# A minibinder against 4-hydroxybenzoyl-CoA thioesterase

The target is 4-hydroxybenzoyl-CoA thioesterase from Amorphus: MLEVQCEFQVDWSECDPATIVYNPNFYDWMERSINQLLDAAGTGIDKVLATDPDFRGVPLVKASADFHAPARFGDVLVRTCRIARLGRSSLDLEHRFFLGDTLIVEARQTRVWSGVDPDDRSRIRSRPIPDDVKSAFEADRVVRIRSITEG

We start from a minibinder of 72 residues: SRPLEFDISVPSSIADAALASFQAALGGKAKAEKISDEDGMTRFRITLDEDASEDDAGKLWASMMSAFSRNQ

The two are predicted to dock like this:
């Protein structure tokens, strides 16, 4: 199954310049990992929309997280995101965050490949994952992504 | 974004501080229910209200780290 890994630093961009209190946002980091996973599969949201304008992404339908230890401002973390299981339309994702060798946060998400409902264009519904996308997700690959500091 | 239900586990030693952090960060925009306390971990079920924003979801995750920080 496909996995992405990214090393990054917990930095000042997560804080208002007027505050010294740091509030790490693992939700935003998981969203970044999902976009990187889709890009690594050759199915980035922009690319899919270019060929199927009715595509509506991979909305979250279920989540859980285990918080074992803290992260602090200035820590260098590794985030990983992998396909744990594929259904017909569903993706089970496993997110892990490491400080050195220590697993500090582990999260699980179920997301659904979705598009415009052909019977009611104001709604979305699940769609089968396309076969080429499913093959890319099933590939036994680890893609290492360096966090870019230019912004 | 849409309302979400999250199951969140923390070390039981900080569970009271974690609950206080959720309530301070989210107030009336989230409900928290303790659903288990086993093997040194306390599990909460957190439900964001239908009118909660994406920023409110981010605040939920941030509040967990605040609970750890207060143990220093």
């Amino acid at each position: 199954m496909l996995e992405v890994q990214c090393e990054f630093q917990v930095d000042w961009s997560e804080c208002d310049p007027a505050t010294i209190v740091y509030n790490p946002n693992f939700y935003d980091w998981m969203e970044r990992s999902i976009n990187q996973l889709l890009d690594a599969a050759g199915t980035g949201i922009d690319k899919v929309l270019a060929t199927d304008p009715d595509f509506r992404g991979v909305p979250l339908v279920k989540a859980s997280a285990d918080f074992h230890a803290p992260a602090r401002f200035g820590d260098v973390l590794v985030r990983t995101c992998r396909i744990a299981r594929l259904g017909r339309s569903s993706l089970d994702l496993e997110h892990r965050f490491f400080l050195g060798d220590t697993l500090i946060v582990e999260a699980r998400q179920t997301r659904v490949w979705s598009g415009v409902d052909p019977d009611d264009r104001s709604r979305i519904r699940s769609r089968p994952i396309p076969d080429d996308v499913k093959s890319a997700f099933e590939a036994d690959r680890v893609v290492r992504i360096r966090s870019i500091t230019e912004g | 974004s849409r309302p979400l239900e999250f199951d969140i586990s923390v070390p039981s030693s900080i569970a009271d501080a974690a609950l206080a952090s959720f309530q301070a960060a989210l107030g009336g925009k989230a409900k928290a229910e303790k659903i288990s306390d086993e093997d040194g971990m306390t599990r909460f079920r957190i439900t964001l209200d239908e009118d909660a924003s994406e920023d409110d979801a981010g605040k939920l995750w941030a509040s967990m780290m605040s609970a750890f920080s207060r143990n220093q």

Every structure and binding outcome here comes from computation, with nothing measured at the bench.

The binder's first strand lies along a target strand, with D7 and S9 forming backbone hydrogen bonds to target A63, A65 and F67. Just upstream, binder L4 rests on target L60. The binder's second helix covers the neighbouring surface: A57 meets target Y27, W61 reaches target Y27, M30, A65 and F67, and M65 and F68 lie against the target loop around P70.

Each candidate is made from, and compared with, the best design so far, called the parent sequence. Substitutions are always in the binder.

## The helix and its neighbouring strand

Q: Is S66A+F68N predicted to bind more weakly than the parent sequence, or more strongly?

A: More weakly, by prediction. Binder F68 lies along target F67 through P70, whereas the small, polar asparagine only grazes target V21 and N23, and the pose shifts. Position 66 is marginal either way, so losing the ring is the likelier cause.

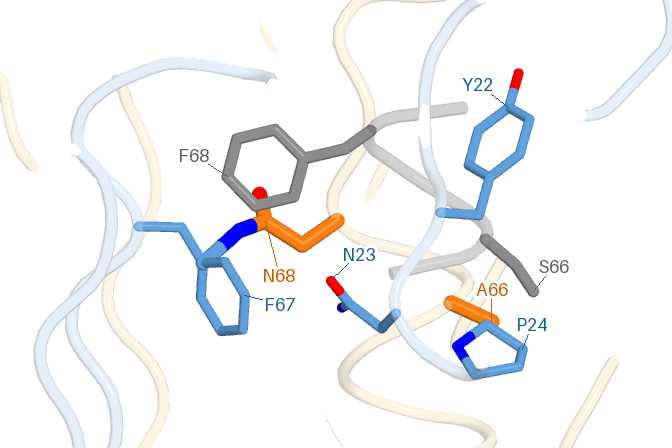
S66A+F68N near target N23, P24 and F67, with the old binder laid onto the new pose, old side chains gray, new ones orange and target residues blue. Each close-up shows one of several predicted models, with close polar atoms joined by dashes; the text goes by what most predictions agree on, which may be fewer bonds.

Q: Is P11Y+A57V+A62V predicted to be affinity-enhancing, affinity-reducing or neutral?

A: Strongly reducing, in the prediction. Binder A57 sits on target Y27, while P11 and A62 only skim the target. All three grow, but without a reliable pose we cannot tell which is responsible.

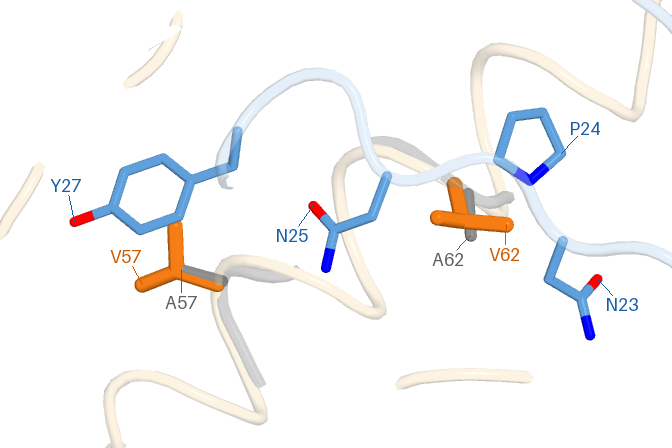
A57V and A62V near target N23, P24 and Y27, with the variant laid onto the earlier pose.

Q: Is the binder improved by R2Q+D7Y+W61N?

A: It appears not; predicted binding worsens sharply, and no dependable pose emerges. Binder R2 has no steady contact and D7 pairs through its backbone. Replacing W61 with asparagine plausibly leaves a hydrophobic patch uncovered, though that substitution is not isolated.

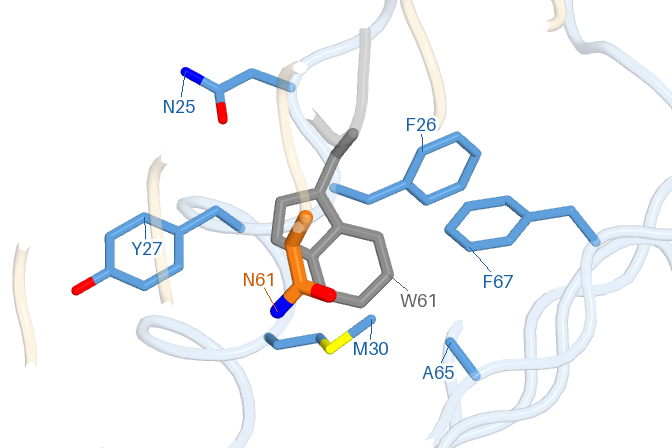
W61N beside target Y27, M30, A65 and F67.

Q: Is G58H+F68R+Q72E expected to bind more tightly than the parent sequence?

A: No; modelled binding is weaker. Binder H58 only brushes the target, and position 72 stays clear. Arginine keeps none of F68's packing and the pose shifts, again suggesting that the target loop suits a ring.

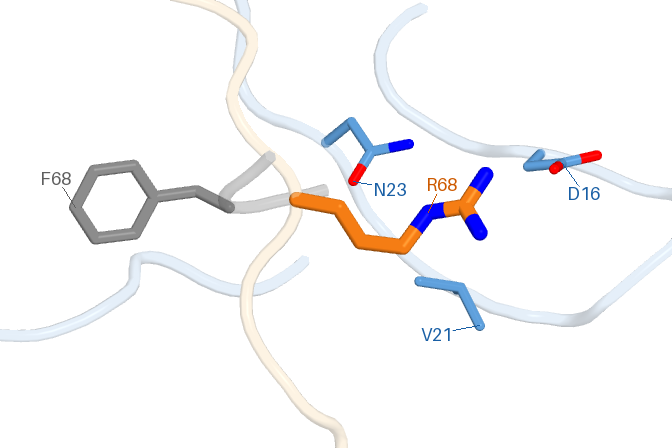
F68R near target D16, V21 and N23, with the old binder laid onto the new pose.

## The first strand and the loop before it

Q: Would L4Q+V10M be expected to bind more weakly or more strongly?

A: More weakly, the prediction says. Polar glutamine gives up binder L4's packing on target L60, and M10, like valine, hardly reaches target F67. In the shifted pose, binder W61 and M64 also leave target F67.

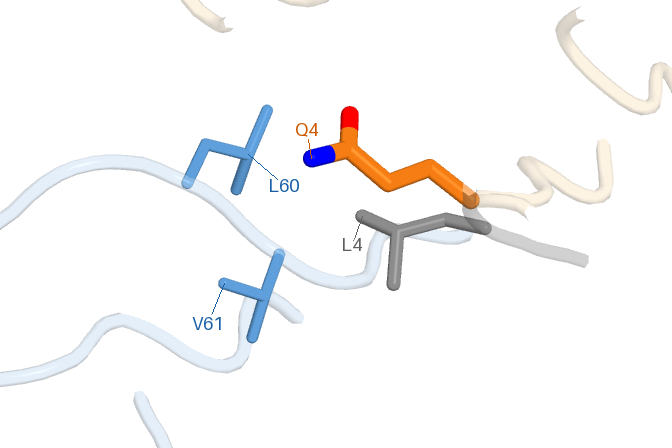
L4Q near target L60 and V61, with the old binder laid onto the new pose.

Q: How should we categorise L4I+A62L?

A: As affinity-reducing, by prediction. Isoleucine is still hydrophobic but loses target L60 and only skims V61, so shape may matter. Binder L62 finds no steady partner, and binder M65 comes off target P70.

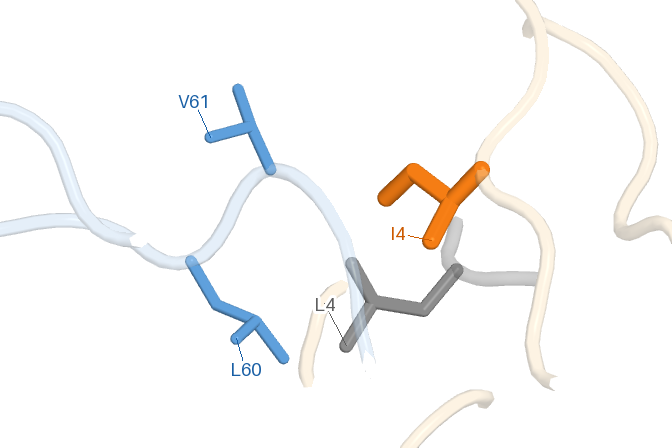
L4I beside target L60 and V61.

Q: Does E5M+V10K improve the binder?

A: Apparently not; predicted binding is far worse, with no trustworthy pose. Binder E5 and V10 touch target A63 and F67 only lightly, so the contacts do not explain a loss this large.

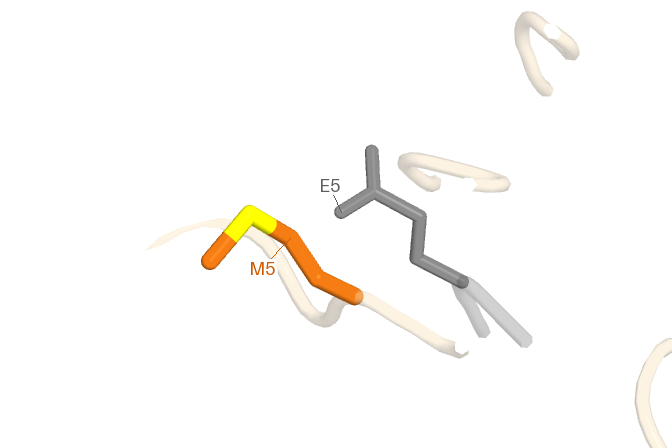
E5M, with no target residue close enough to be drawn.

Q: Is L4Y+S9K predicted to bind more tightly?

A: No; computed binding is weaker. Binder K9 keeps the strand pairing and trades serine's hydrogen bond with target D66 for a salt bridge. But Y4 loses target L60, and the helix loses some packing on target Y27 and P24, which may outweigh the new charge pair.

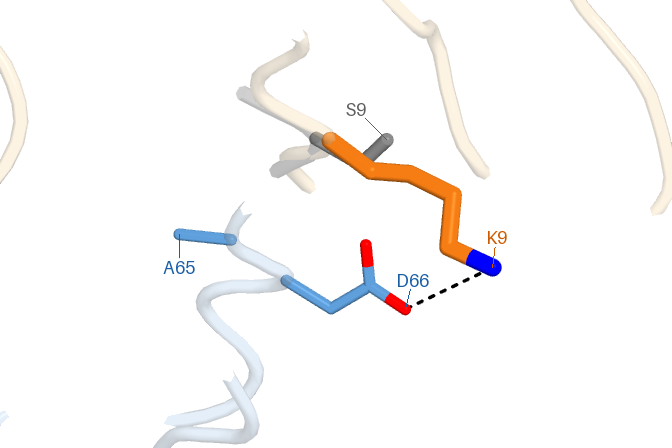
S9K beside target A65 and D66.

Q: Is F6E+Q72R predicted to bind more weakly or more strongly?

A: Probably neither; the predictions are roughly equal. Glutamate packs on target A63 as binder F6 does, and position 72 remains free. Binder D7 loses its bond to target A63 while binder P3 gains packing on target L60 and K62, perhaps in compensation.

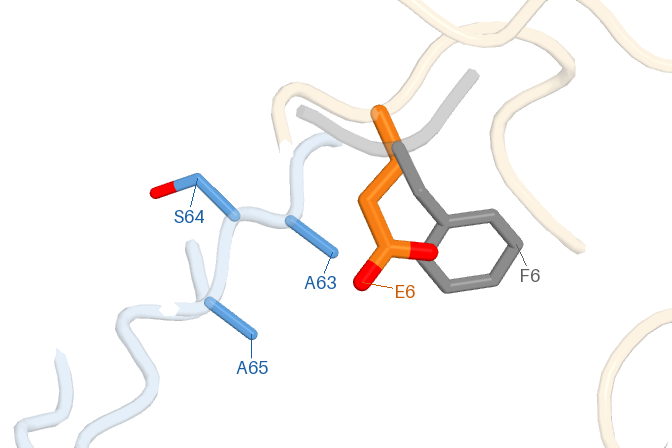
F6E beside target A63, S64 and A65.

## Around target F67 and Y27

Q: Is M41T+M64L+M65F enhancing, reducing or neutral?

A: Predicted to reduce affinity. Binder L64 keeps target F67, and T41 loses a faint contact. Flexible M65 spans target P24, F26, F67, P70 and A71, while the stiffer phenylalanine retains only F26 in a shifted pose.

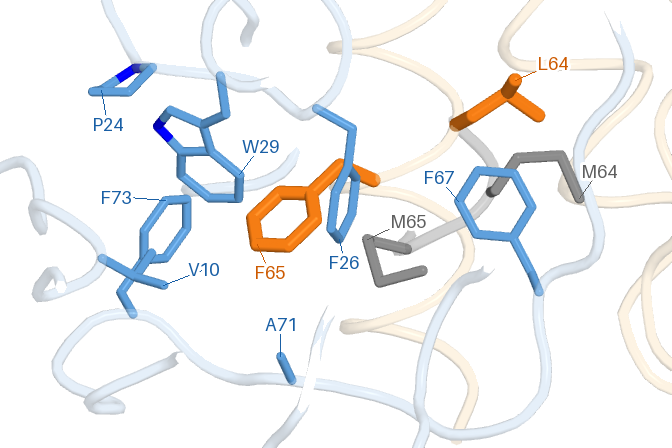
M64L and M65F near target P24, F26, F67 and A71.

Q: Is the binder improved by M41R?

A: It appears so; predicted binding strengthens. On the binder's third strand, methionine only grazes target F67 and H68. Arginine, long and rich in donors, hydrogen bonds to target H68 and the backbone of F67, which probably explains the gain. Binder E54 also gains a hydrogen bond to target Y27, while L4 leaves target L60. This becomes the parent sequence.

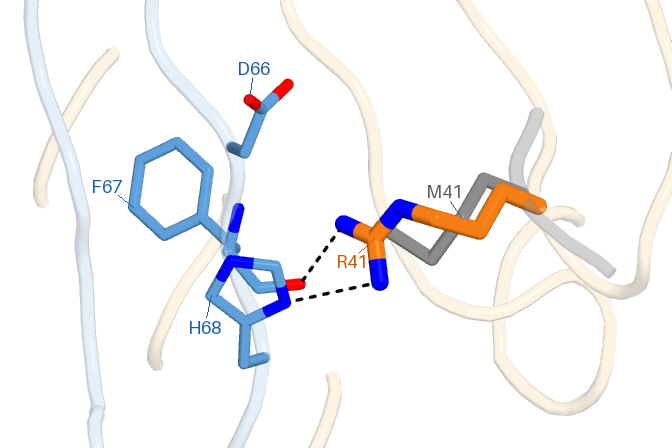
M41R beside target D66, F67 and H68.

Q: Is I8V+I35L+W61F expected to bind more tightly?

A: Yes, by prediction, and all three are carried forward. Binder V8 still packs on target F67, and position 35 stays off the interface. F61 keeps target Y27, M30, A65 and F67, exchanging A107 for F26. The smaller ring may fit better, but credit belongs to the set.

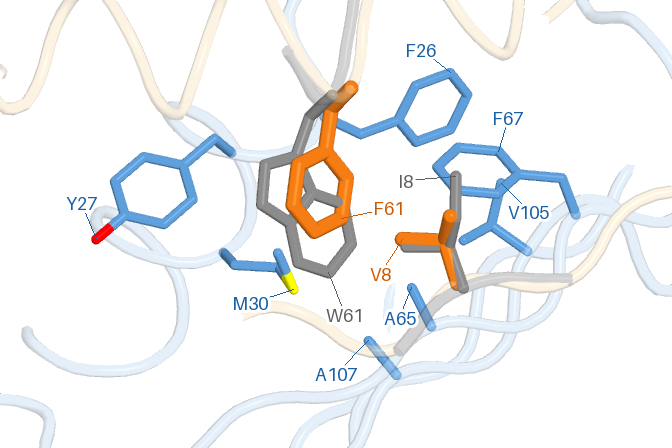
I8V and W61F near target F26, Y27, M30 and F67.

Q: Would F6I+A57I be expected to bind more weakly or more strongly?

A: More strongly, the prediction says, and this is the new parent sequence. Binder I6 keeps target A63 but drops Y27 and L60, which F6 has come to touch. I57 offers target Y27 more hydrophobic surface than alanine, and binder L4 settles on target V61. The two substitutions may complement each other around Y27.

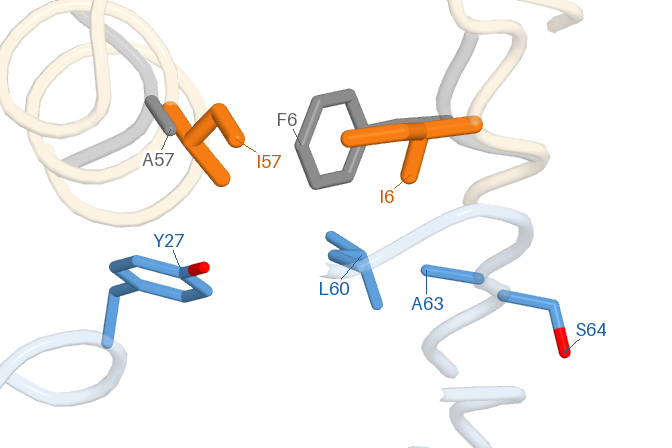
F6I+A57I near target Y27, L60 and A63.

## The helix face

Q: How should we categorise F68Y?

A: As affinity-reducing, in the prediction. Tyrosine adds hydrogen bonds to the target backbone at F67, H68 and A69, but packs only on A69 and P70, losing F67 and H68. Those bonds may not repay the lost packing and the cost of taking a hydroxyl out of water.

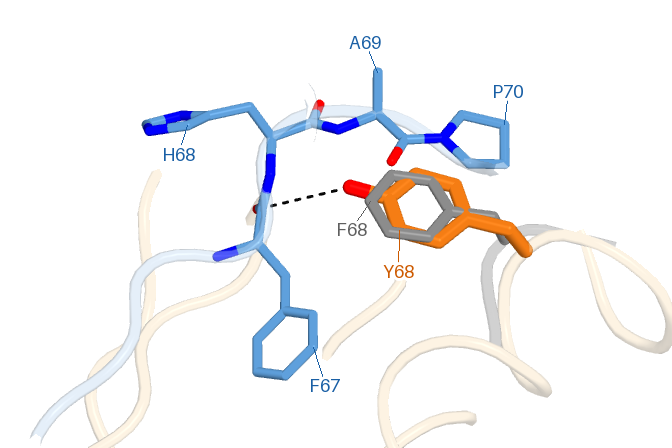
F68Y beside target F67, H68, A69 and P70.

Q: Is the binder improved by F61Y+M65L?

A: It appears not; predicted binding hardly changes, and the parent sequence stays. Binder Y61 keeps phenylalanine's partners. L65 keeps target F26 and exchanges P24 and P70 for F67 and V105, seemingly an even hydrophobic trade.

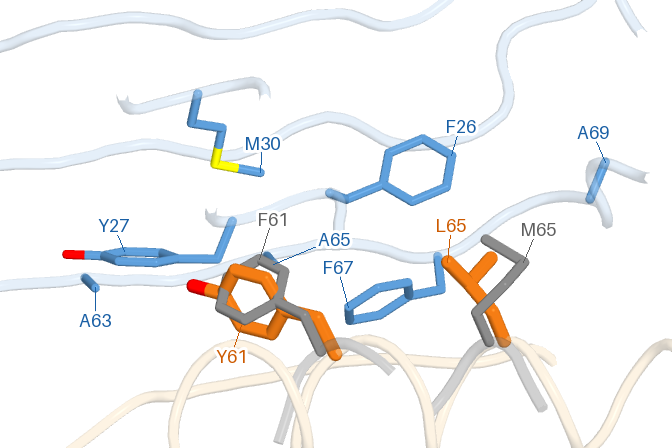
F61Y+M65L near target F26, Y27, M30 and F67.

Q: Is D7E+G58F+M65L predicted to bind more tightly?

A: No; predicted binding is far weaker. Binder E7 preserves the strand pairing, F58 packs on target N25 where glycine only brushed Y27, and L65 again trades target P24 and P70 for F67. Since the previous candidate tolerates L65, bulk at 58 is a suspect, though the contacts leave the size of the drop unexplained.

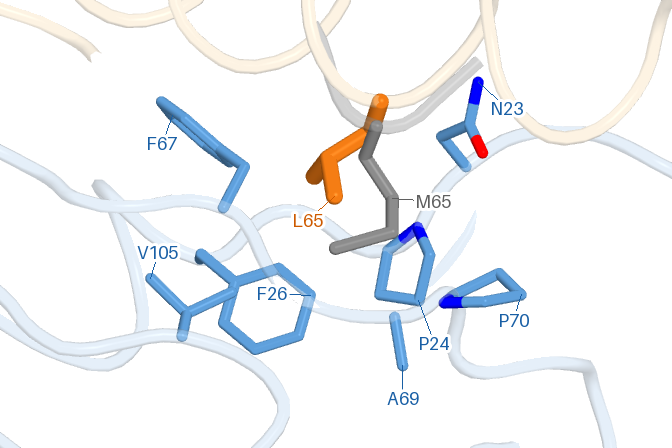
M65L near target P24, F26, F67 and P70.

Q: Is R41E+G58D+F68Y expected to bind more weakly or more strongly?

A: More weakly, by prediction. Binder D58 gains packing on target Y27 and hydrogen bonds to the backbone of target Y27 and D28, but binder E54 loses its bond to Y27. Glutamate forfeits R41's hydrogen bonds, and Y68 repeats a trade that is unfavorable alone.

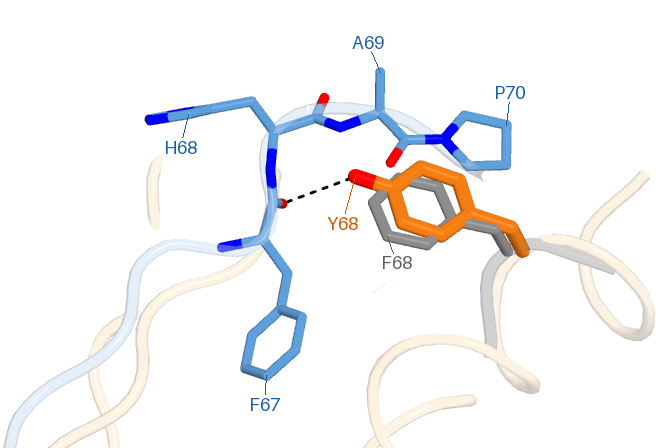
F68Y against target F67, H68, A69 and P70.

Q: Is D7L+F61L+M65F enhancing, reducing or neutral?

A: Predicted to reduce affinity. Binder L7 keeps the strand pairing and adds packing on target S64, and F65 spreads as far as target I104 and V105. However, L61 loses target M30 and A65, and broader contact at 65 may not replace that central ring.

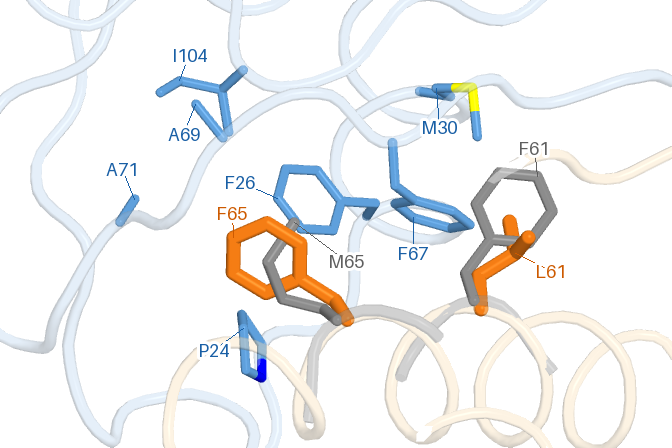
F61L and M65F near target F26, M30, F67 and I104.

## What the target wants

The best design carries F6I+I8V+I35L+M41R+A57I+W61F, has a confidently modelled interface, and is predicted to bind far better than the start: SRPLEIDVSVPSSIADAALASFQAALGGKAKAEKLSDEDGRTRFRITLDEDASEDDIGKLFASMMSAFSRNQ

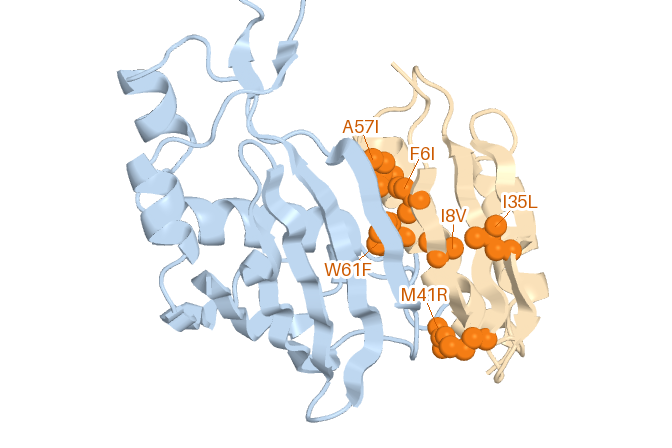
The final complex, with the target pale blue, the binder pale orange and side chains that differ from the start as orange spheres.

The predictions favor a binder strand paired through the backbone of positions 7 and 9 with target A63, A65 and F67. Hydrophobic residues at binder 8, 10 and 64 gather on target F67, and isoleucines at 6 and 57 cover target A63 and Y27. At the polar rim, arginine at binder 41 is favored for reaching target H68 and the F67 backbone, while binder S9 and R43 engage target D66.

On the helix, they favor an aromatic ring at 61, methionine at 65 and phenylalanine at 68. Leucine at 65 is tolerated alongside tyrosine at 61.

The clearest thing to avoid is a hydroxyl on binder 68. With less certainty, since these changes come in groups, the predictions also disfavor other polar residues at 68, non-aromatic residues at 61, phenylalanine at 65, replacing L4, and enlarging G58 or A62. Extra hydrogen bonds or a salt bridge need not improve predicted binding when hydrophobic packing is lost alongside them.